The target is a DinB-like domain-containing protein from a Parcubacteria group bacterium; the sequence used here may cover just one domain. Its binding site lies where a helical stretch meets several strands, with a cluster of phenylalanines bordered by charged residues.

Target sequence: MFNEFNFIHPKMSEKDMKSFGFWEDKDSAWHIEDVWCMAHIMHLAGVFPSVGIARKNGWNKPISNGFSEFTVGKGKKKVFILNNFA

The starting design is a 93-residue minibinder: SREVRRLSQEFSDAAQEFFQLYADSNNVAAIKRDMIEILSYMVDAFGSVSPEMSDYLRRELEKVRTEDASRKELKSQMRSIRASIADFERRAQ

Co-folded model of the target and the binder:
């Protein structure tokens, strides 16, 4: 079983949520907050036990605009990010 | 360009319908069949607009035809293609 972690910007349009395939999962997804950085993503996805530790491990950087996907934990977790496109 | 915007919109509409239709489906054969139809159309449509994008889409189409991908892998592939087309449209603006 593949663990998926979805992070969607709260102002993402319905059209984009549907065309990227996240509409059916919108209520179970994490909603990105303005103060978040990649460390929050990594913590919530279970890669690091805290935001502070994630920051110290190189994730104190902005969340990329638009769509991002990657795997972590030797392929055990799949992270999808649908952030503002600019 | 209006042509790039129109093609991007056509793909967006097709992707939306694709994801809605297969949200709860385990029918990998039907998923592949519809992806092949959508991508084949887009390869041809981009042919005169952007040979680079048409070549990218052709490579993705070949993966669908030849790889033994799971349902989740196919959906992830569609998400990536949607992102690539959106990025291309943004750069063309």
């Amino acid at each position: 079983m593949f663990n998926e972690f979805n992070f969607i910007h709260p102002k993402m349009s319905e059209k984009d949520m549907k065309s990227f395939g996240f509409w059916e999962d919108k209520d179970s997804a994490w909603h990105i907050e303005d103060v978040w950085c990649m460390a929050h993503i990594m913590h919530l996805a279970g890669v690091f036990p805290s935001v502070g530790i994630a920051r110290k491990n190189g994730w104190n950087k902005p969340i990329s605009n638009g769509f991002s996907e990657f795997t972590v934990g030797k392929g055990k977790k799949k992270v999808f990010i649908l952030n503002n496109f600019a | 360009s209006r042509e790039v915007r129109r093609l991007s919109q056509e793909f967006s509409d097709a992707a939306q319908e694709f994801f809605q239709l297969y949200a709860d489906s385990n029918n990998v054969a039907a998923i592949k069949r519809d992806m092949i139809e959508i991508l084949s159309y887009m390869v041809d449509a981009f042919g005169s607009v952007s040979p680079e994008m048409s070549d990218y889409l052709r490579r993705e189409l070949e993966k669908v035809r030849t790889e033994d991908a799971s349902r989740k892998e196919l959906k992830s592939q569609m998400r990536s293609i949607r992102a690539s087309i959106a990025d291309f449209e943004r750069r063309a603006q």

Nothing here has been measured in a lab: the structures and all effects on binding are a model's predictions.

Two binder helices face the site at the outset. On helix 1, Q9, Q16, F19 and A23 run along the target's surface from K15 to E24. On helix 4, R79 and R82 reach the same stretch, while S80 and A83 meet the target's E69 and F67, respectively. Each step makes one mutation in the template, meaning the best design so far.

Q: What does R79→F do on binder helix 4?

A: Predicted affinity decreases. The arginine hydrogen-bonds to the backbone of target F20 and G21 and rests against F22. With phenylalanine, the model cannot place the binder reliably. A ring might seem suited to such aromatic surroundings, but it cannot donate those hydrogen bonds, which probably explains the loss.

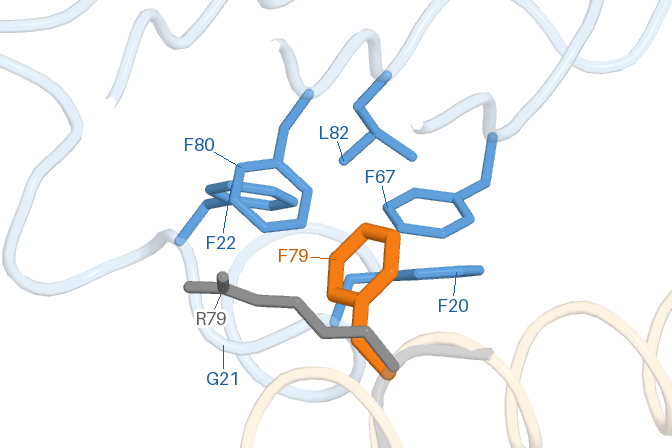
R79→F is overlaid on the template's pose, with the old side chain gray, the new one orange, and target residues including F20, G21 and F22 blue. Throughout, dashed lines are the polar contacts of just the one model drawn; the discussion ignores those that don't recur across predictions.

Q: How does R82→E, one turn along the helix, fare?

A: It is inferior by the score. Binder R82 forms a salt bridge with target D16, hydrogen-bonds to S19 and lies against S19 and F20. The mutant has no dependable pose, plausibly because glutamate is shorter and brings a negative charge toward that aspartate.

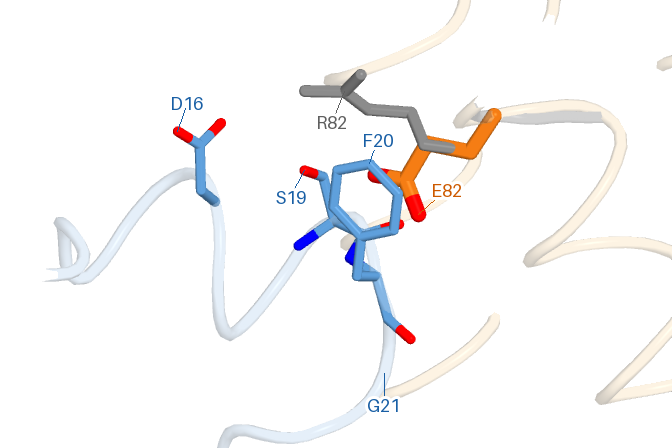
R82→E is overlaid on the template's pose beside target D16, S19 and F20.

Q: What about R82→Y?

A: Predicted affinity goes down, and the binder's placement is uncertain. Tyrosine can both pack and hydrogen-bond, but its rigid, neutral ring seems a poor substitute for a flexible, charged chain that reaches target D16, S19 and F20 together.

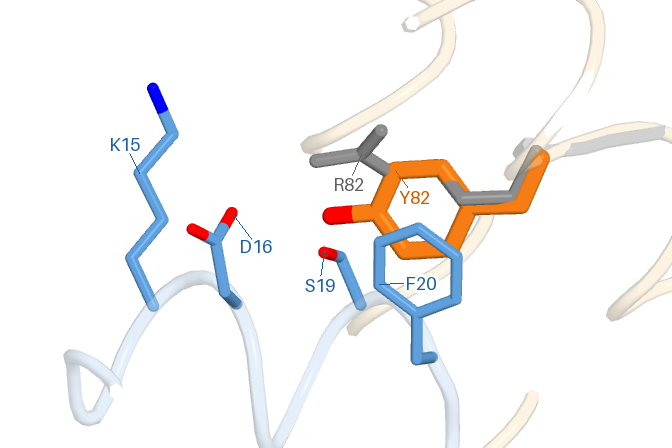
R82→Y appears on the template's pose with target K15, D16, S19 and F20.

Q: Over on binder helix 1, what comes of Q16→R?

A: The score is about level, so the template stays. Glutamine and arginine both lean on target K18, and the added charge finds no new partner.

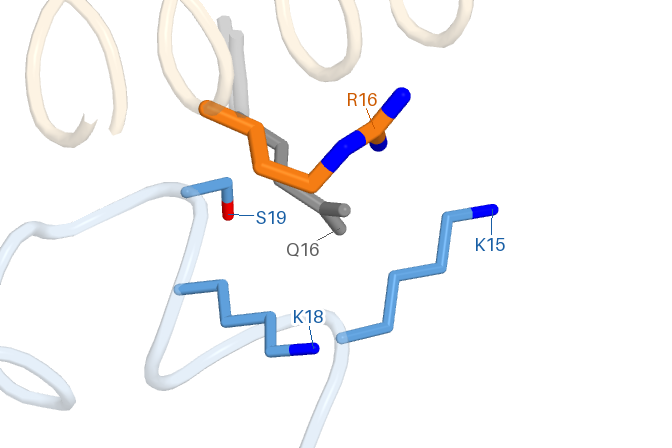
Q16→R is shown with target K15, K18 and S19.

Q: How does S12→T, also on helix 1, compare?

A: Predicted affinity is essentially unchanged. The serine only grazes target K15 and S19. Threonine, with its extra methyl group, settles against that lysine, but the contact apparently adds too little to matter, and the mutation is not kept.

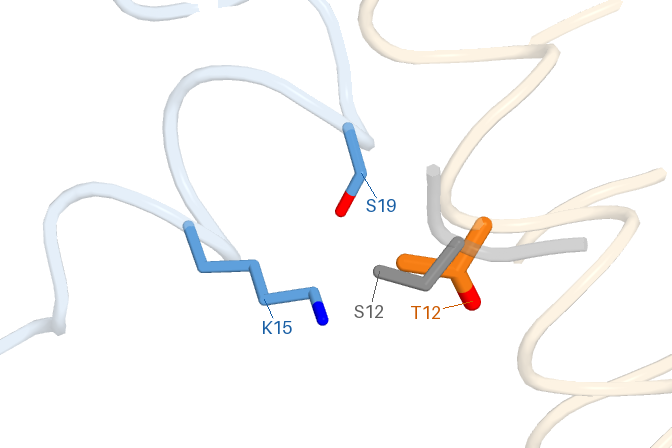
S12→T is shown next to target K15 and S19.

Q: What happens with Q16→D?

A: It roughly ties with the template by the score and is set aside. The shorter aspartate gives up target K18, and the binder shifts. Binder Q9 loses its hydrogen bond to target K15, and binder F19 leaves target S19 and F20. Meanwhile, binder K72 and E73 reach target F2, with the lysine hydrogen-bonding to its backbone. These gains may offset the losses.

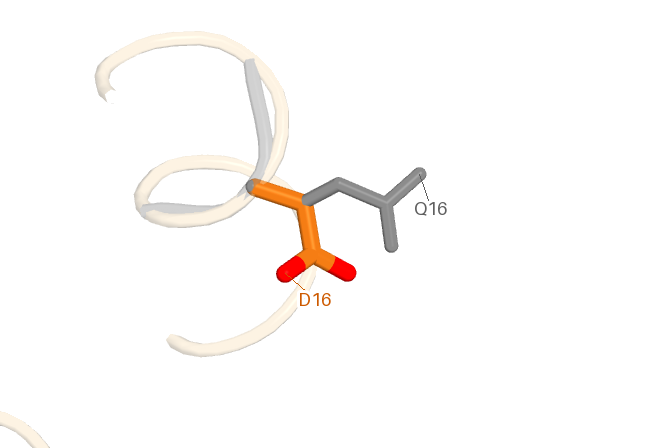
Q16→D is shown with the old binder laid onto the new pose and no target residue near enough to draw.

Q: What is the effect of K72→V on helix 4?

A: Predicted affinity increases greatly, and this becomes the template. The lysine only brushes target E4, whereas valine nestles against K78 and F80 on the target's strands. Its neighbours gain too: binder K75 forms salt bridges with target E4 and D25, and binder S76 meets target F80. A compact, nonpolar side chain probably lets this part of the helix seat more closely.

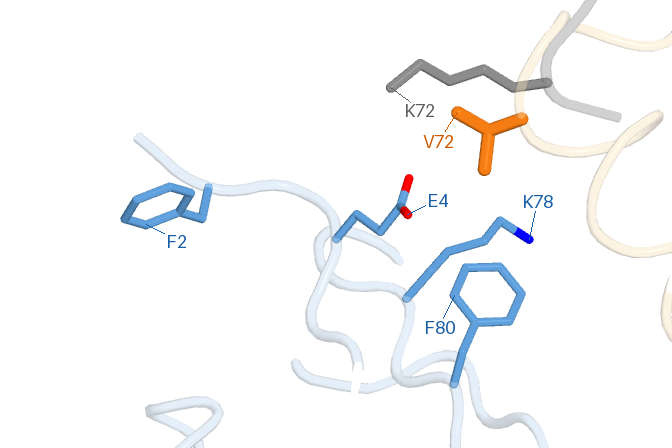
K72→V is shown among target F2, E4, K78 and F80.

Q: With V72 in place, what does F19→L do on helix 1?

A: The result is far inferior by the score. Binder F19 lies across target S19, F20 and G21, while leucine holds no lasting contact. The pose moves, giving helix 4 new contacts with target F2 and E4 but costing binder Q9, Q16 and A23 their usual partners. The broad ring appears to keep helix 1 in position.

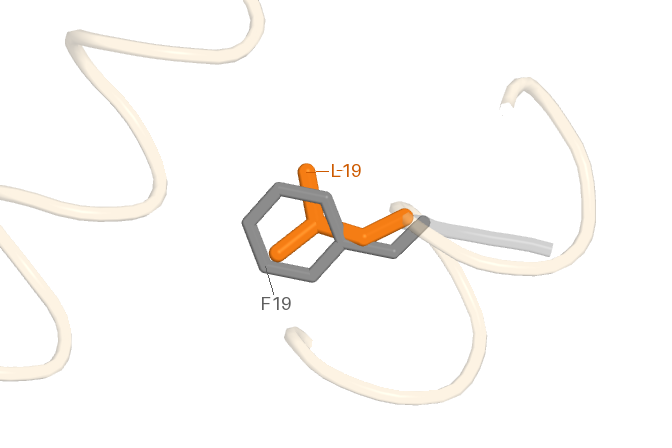
F19→L is shown with the old binder superposed on the new pose and no target residue within drawing range.

Q: How does the template respond to R79→I?

A: Predicted affinity decreases sharply. In this template, binder R79 hydrogen-bonds to target N6 and the backbone of F20 and G21, pairs with D25, and touches the rings of F22, F67 and F80. Isoleucine yields no trustworthy pose. Like phenylalanine, it offers nonpolar surface but none of the polar bonds this pocket seems to need.

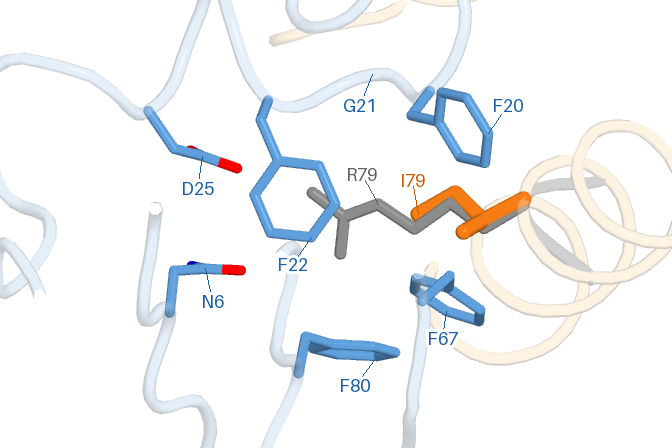
R79→I is laid onto the template's pose amid target N6, F20, G21, F22, D25, F67 and F80.

Q: Where does R82→L land?

A: Far below the template by the score. Leucine preserves the packing against target S19 and F20 but cannot make the salt bridge or hydrogen bond. Other helix 4 residues pick up contacts with target E4 and F20, while binder Q9 and F19 lose some of theirs. Packing alone seems insufficient at position 82.

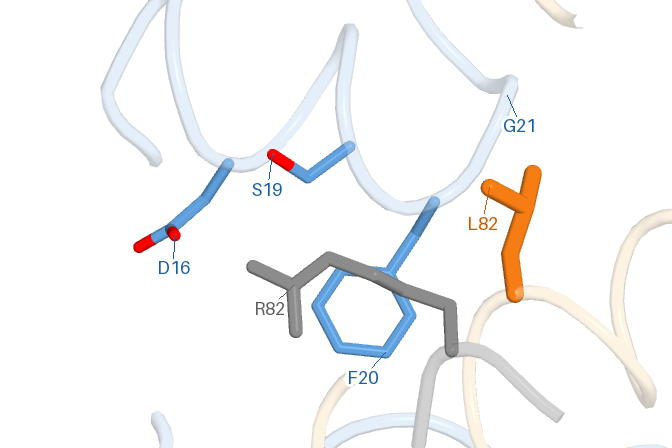
R82→L is shown with target D16, S19, F20 and G21.

Q: What follows from R90→Q, near the binder's C-terminus?

A: There is a large decrease in predicted affinity. The arginine merely skims target F85, and glutamine has no persistent contact. So small a difference in contacts does not explain the drop.

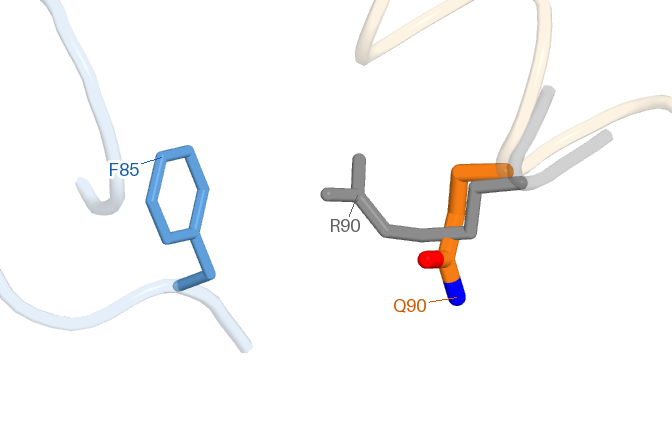
R90→Q is shown near target F85.

Q: What does the charge reversal K75→E do on helix 4?

A: It is much inferior by the score, with no reliable pose. Binder K75 bridges two target acids, E4 and D25. Placing a third carboxylate between them probably turns attraction into repulsion.

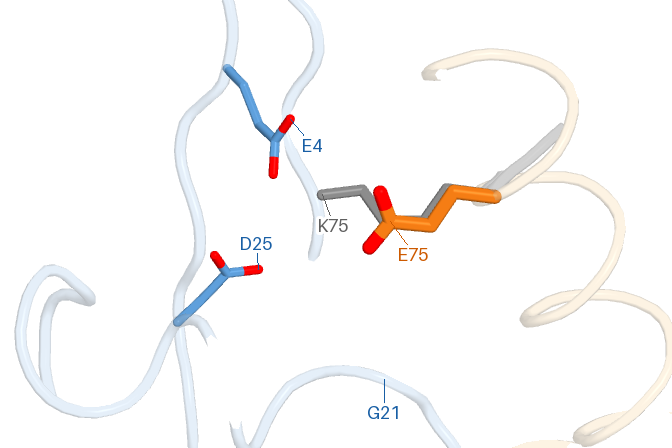
K75→E is overlaid on the template's pose with target E4, G21 and D25.

Q: And R79→E?

A: Predicted affinity falls steeply, and the model settles on no convincing arrangement. Glutamate cannot donate the arginine's hydrogen bonds to the target backbone, a shortcoming it shares with phenylalanine and isoleucine. It would probably also repel target D25.

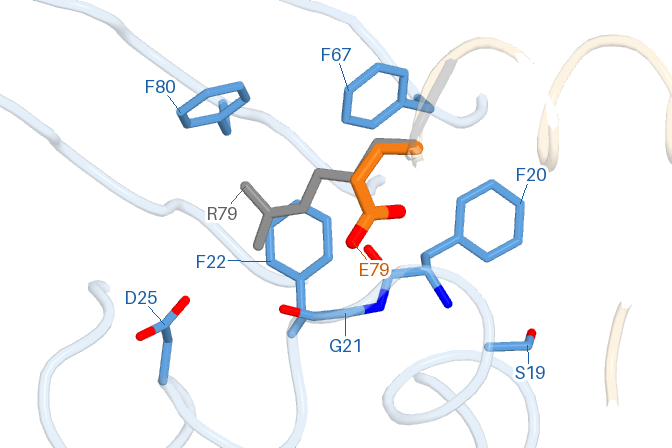
R79→E sits on the template's pose among target residues including F20, G21, F22 and D25.

Q: How does R82→W turn out?

A: By the score it is far inferior, and its pose is unresolved. Tryptophan is large but uncharged, and may fit awkwardly over target S19 and F20. With glutamate, tyrosine and leucine also losing ground, the position seems to favor arginine's combination of reach, positive charge and hydrogen bonding.

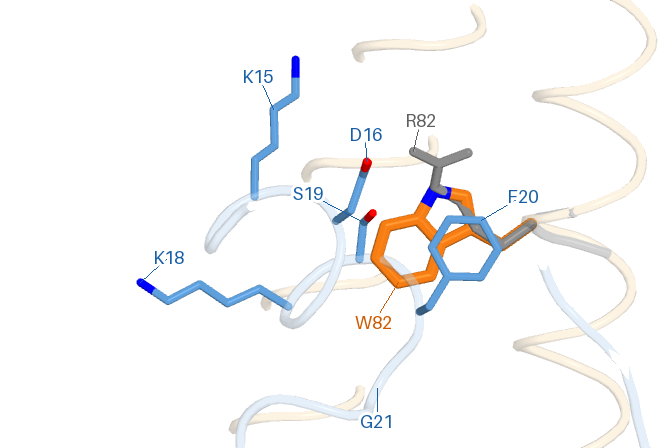
R82→W is placed on the template's pose near target residues including D16, S19 and F20.

Q: What happens next door with A83→V?

A: Predicted affinity decreases markedly. Valine retains alanine's contact with target F67 and adds F20, while binder R82 loses its salt bridge to target D16. The branched side chain may crowd a tight spot, and valine is also less comfortable in a helix than alanine.

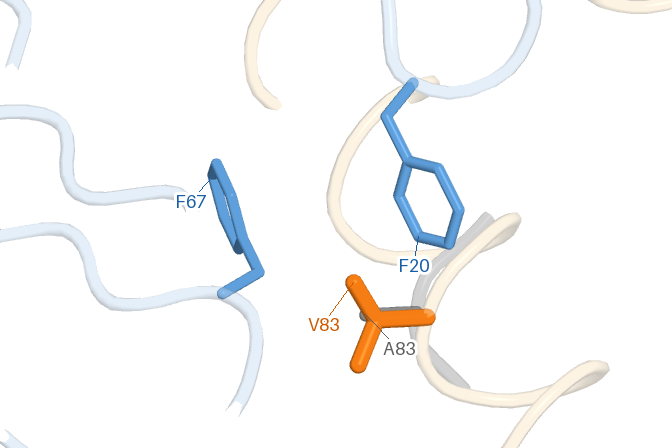
A83→V is shown with target F20 and F67.

Q: What does S76→M bring to helix 4?

A: A design inferior by the score. Serine hydrogen-bonds to target E69 and touches F80. Methionine gives up that bond and spreads over target F2, K78 and F80. New contacts appear for binder A15 and R79, but binder V72 loses target F80 and binder K75 loses target D25. The longer side chain seems to disturb a good local fit.

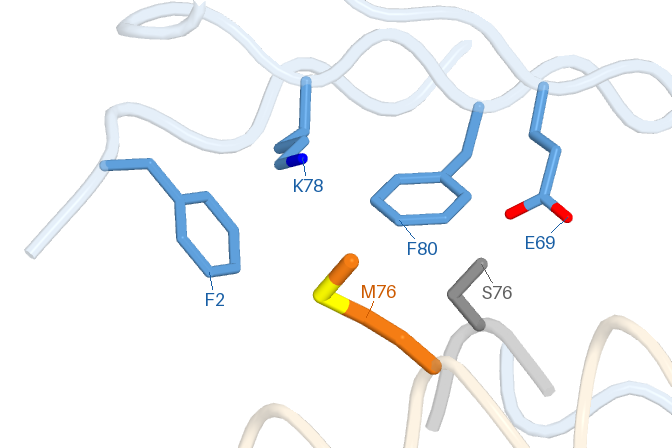
S76→M is shown among target F2, E69, K78 and F80.

Q: Back on helix 1, how does Q20→A fare?

A: Predicted affinity increases, and A20 joins V72 in the template. Both glutamine and alanine make only glancing contact with target E24, so the interface offers no clear explanation. Alanine's strong preference for helices may help.

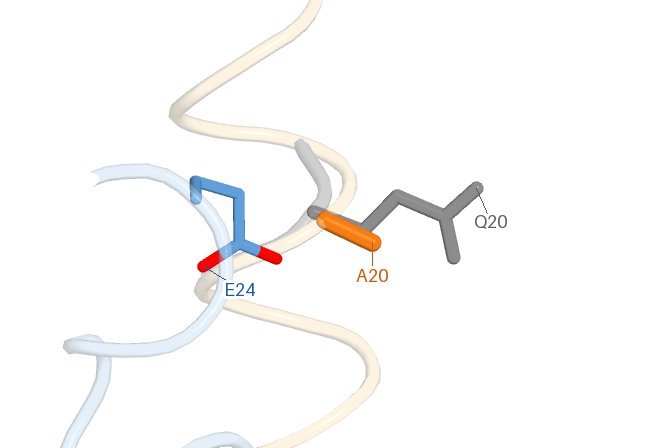
Q20→A is shown beside target E24.

Q: What is the result of A86→Y on helix 4?

A: It is superior by the score and is kept. Alanine scarcely reaches target F20, whereas tyrosine lies against both F20 and the target's loop residue F85. Binder R82 loses its salt bridge to target D16, but the added aromatic packing apparently outweighs that cost.

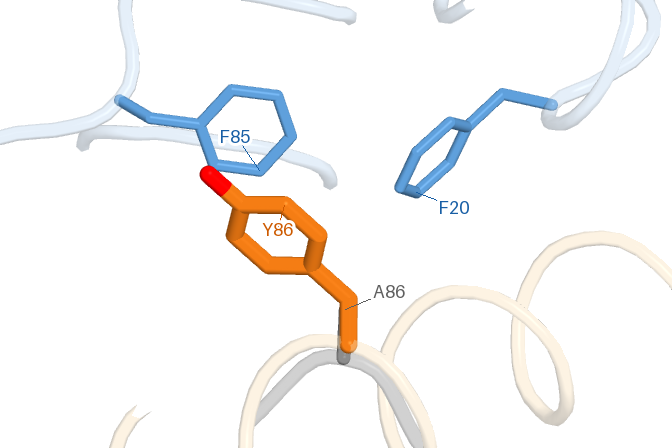
A86→Y is shown with target F20 and F85.

The best design overall carries Q20→A/K72→V/A86→Y. Its predicted affinity is far above that of the starting design, and its interface is modelled with confidence.

Final sequence: SREVRRLSQEFSDAAQEFFALYADSNNVAAIKRDMIEILSYMVDAFGSVSPEMSDYLRRELEKVRTEDASRVELKSQMRSIRASIYDFERRAQ

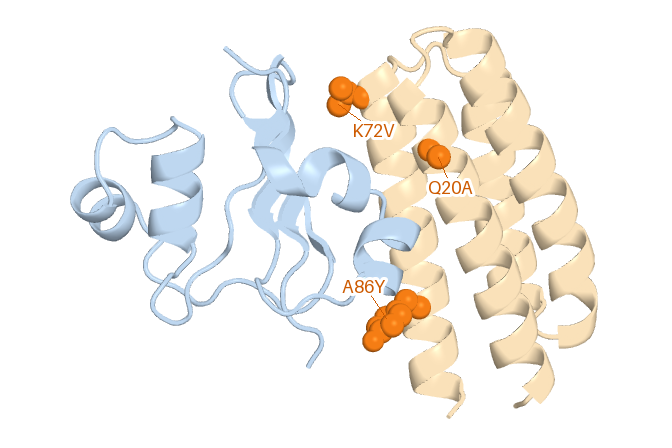
The whole final complex has the target in pale blue, the binder in pale orange, and the side chains that differ from the start as orange spheres.

For this target, the predictions favor a binder centred on helix 4. Position 79 wants arginine, which can lie among the target's phenylalanines while bonding to its backbone, N6 and D25. Position 75 wants a positive charge between target E4 and D25. Arginine is also preferred at 82, over target S19 and F20, although the best design manages without its salt bridge. Binder R90 is worth retaining, for reasons the contacts leave unclear.

Around these charges, the predictions favor side chains sized to the available space: phenylalanine at binder position 19 to steady helix 1, tyrosine at 86 to reach target F20 and F85, serine at 76 to bond with target E69, and alanine at 83 and 20. Valine is strongly preferred to lysine at 72, perhaps for how it seats its neighbours, since it is not itself among the final design's main contacts. Binder positions 12 and 16 are indifferent to the mutations tried.

The changes to avoid are acids at binder positions 75, 79 and 82, nonpolar or aromatic replacements for R79 and R82, leucine in place of the ring at 19, and extra bulk at 76 or 83.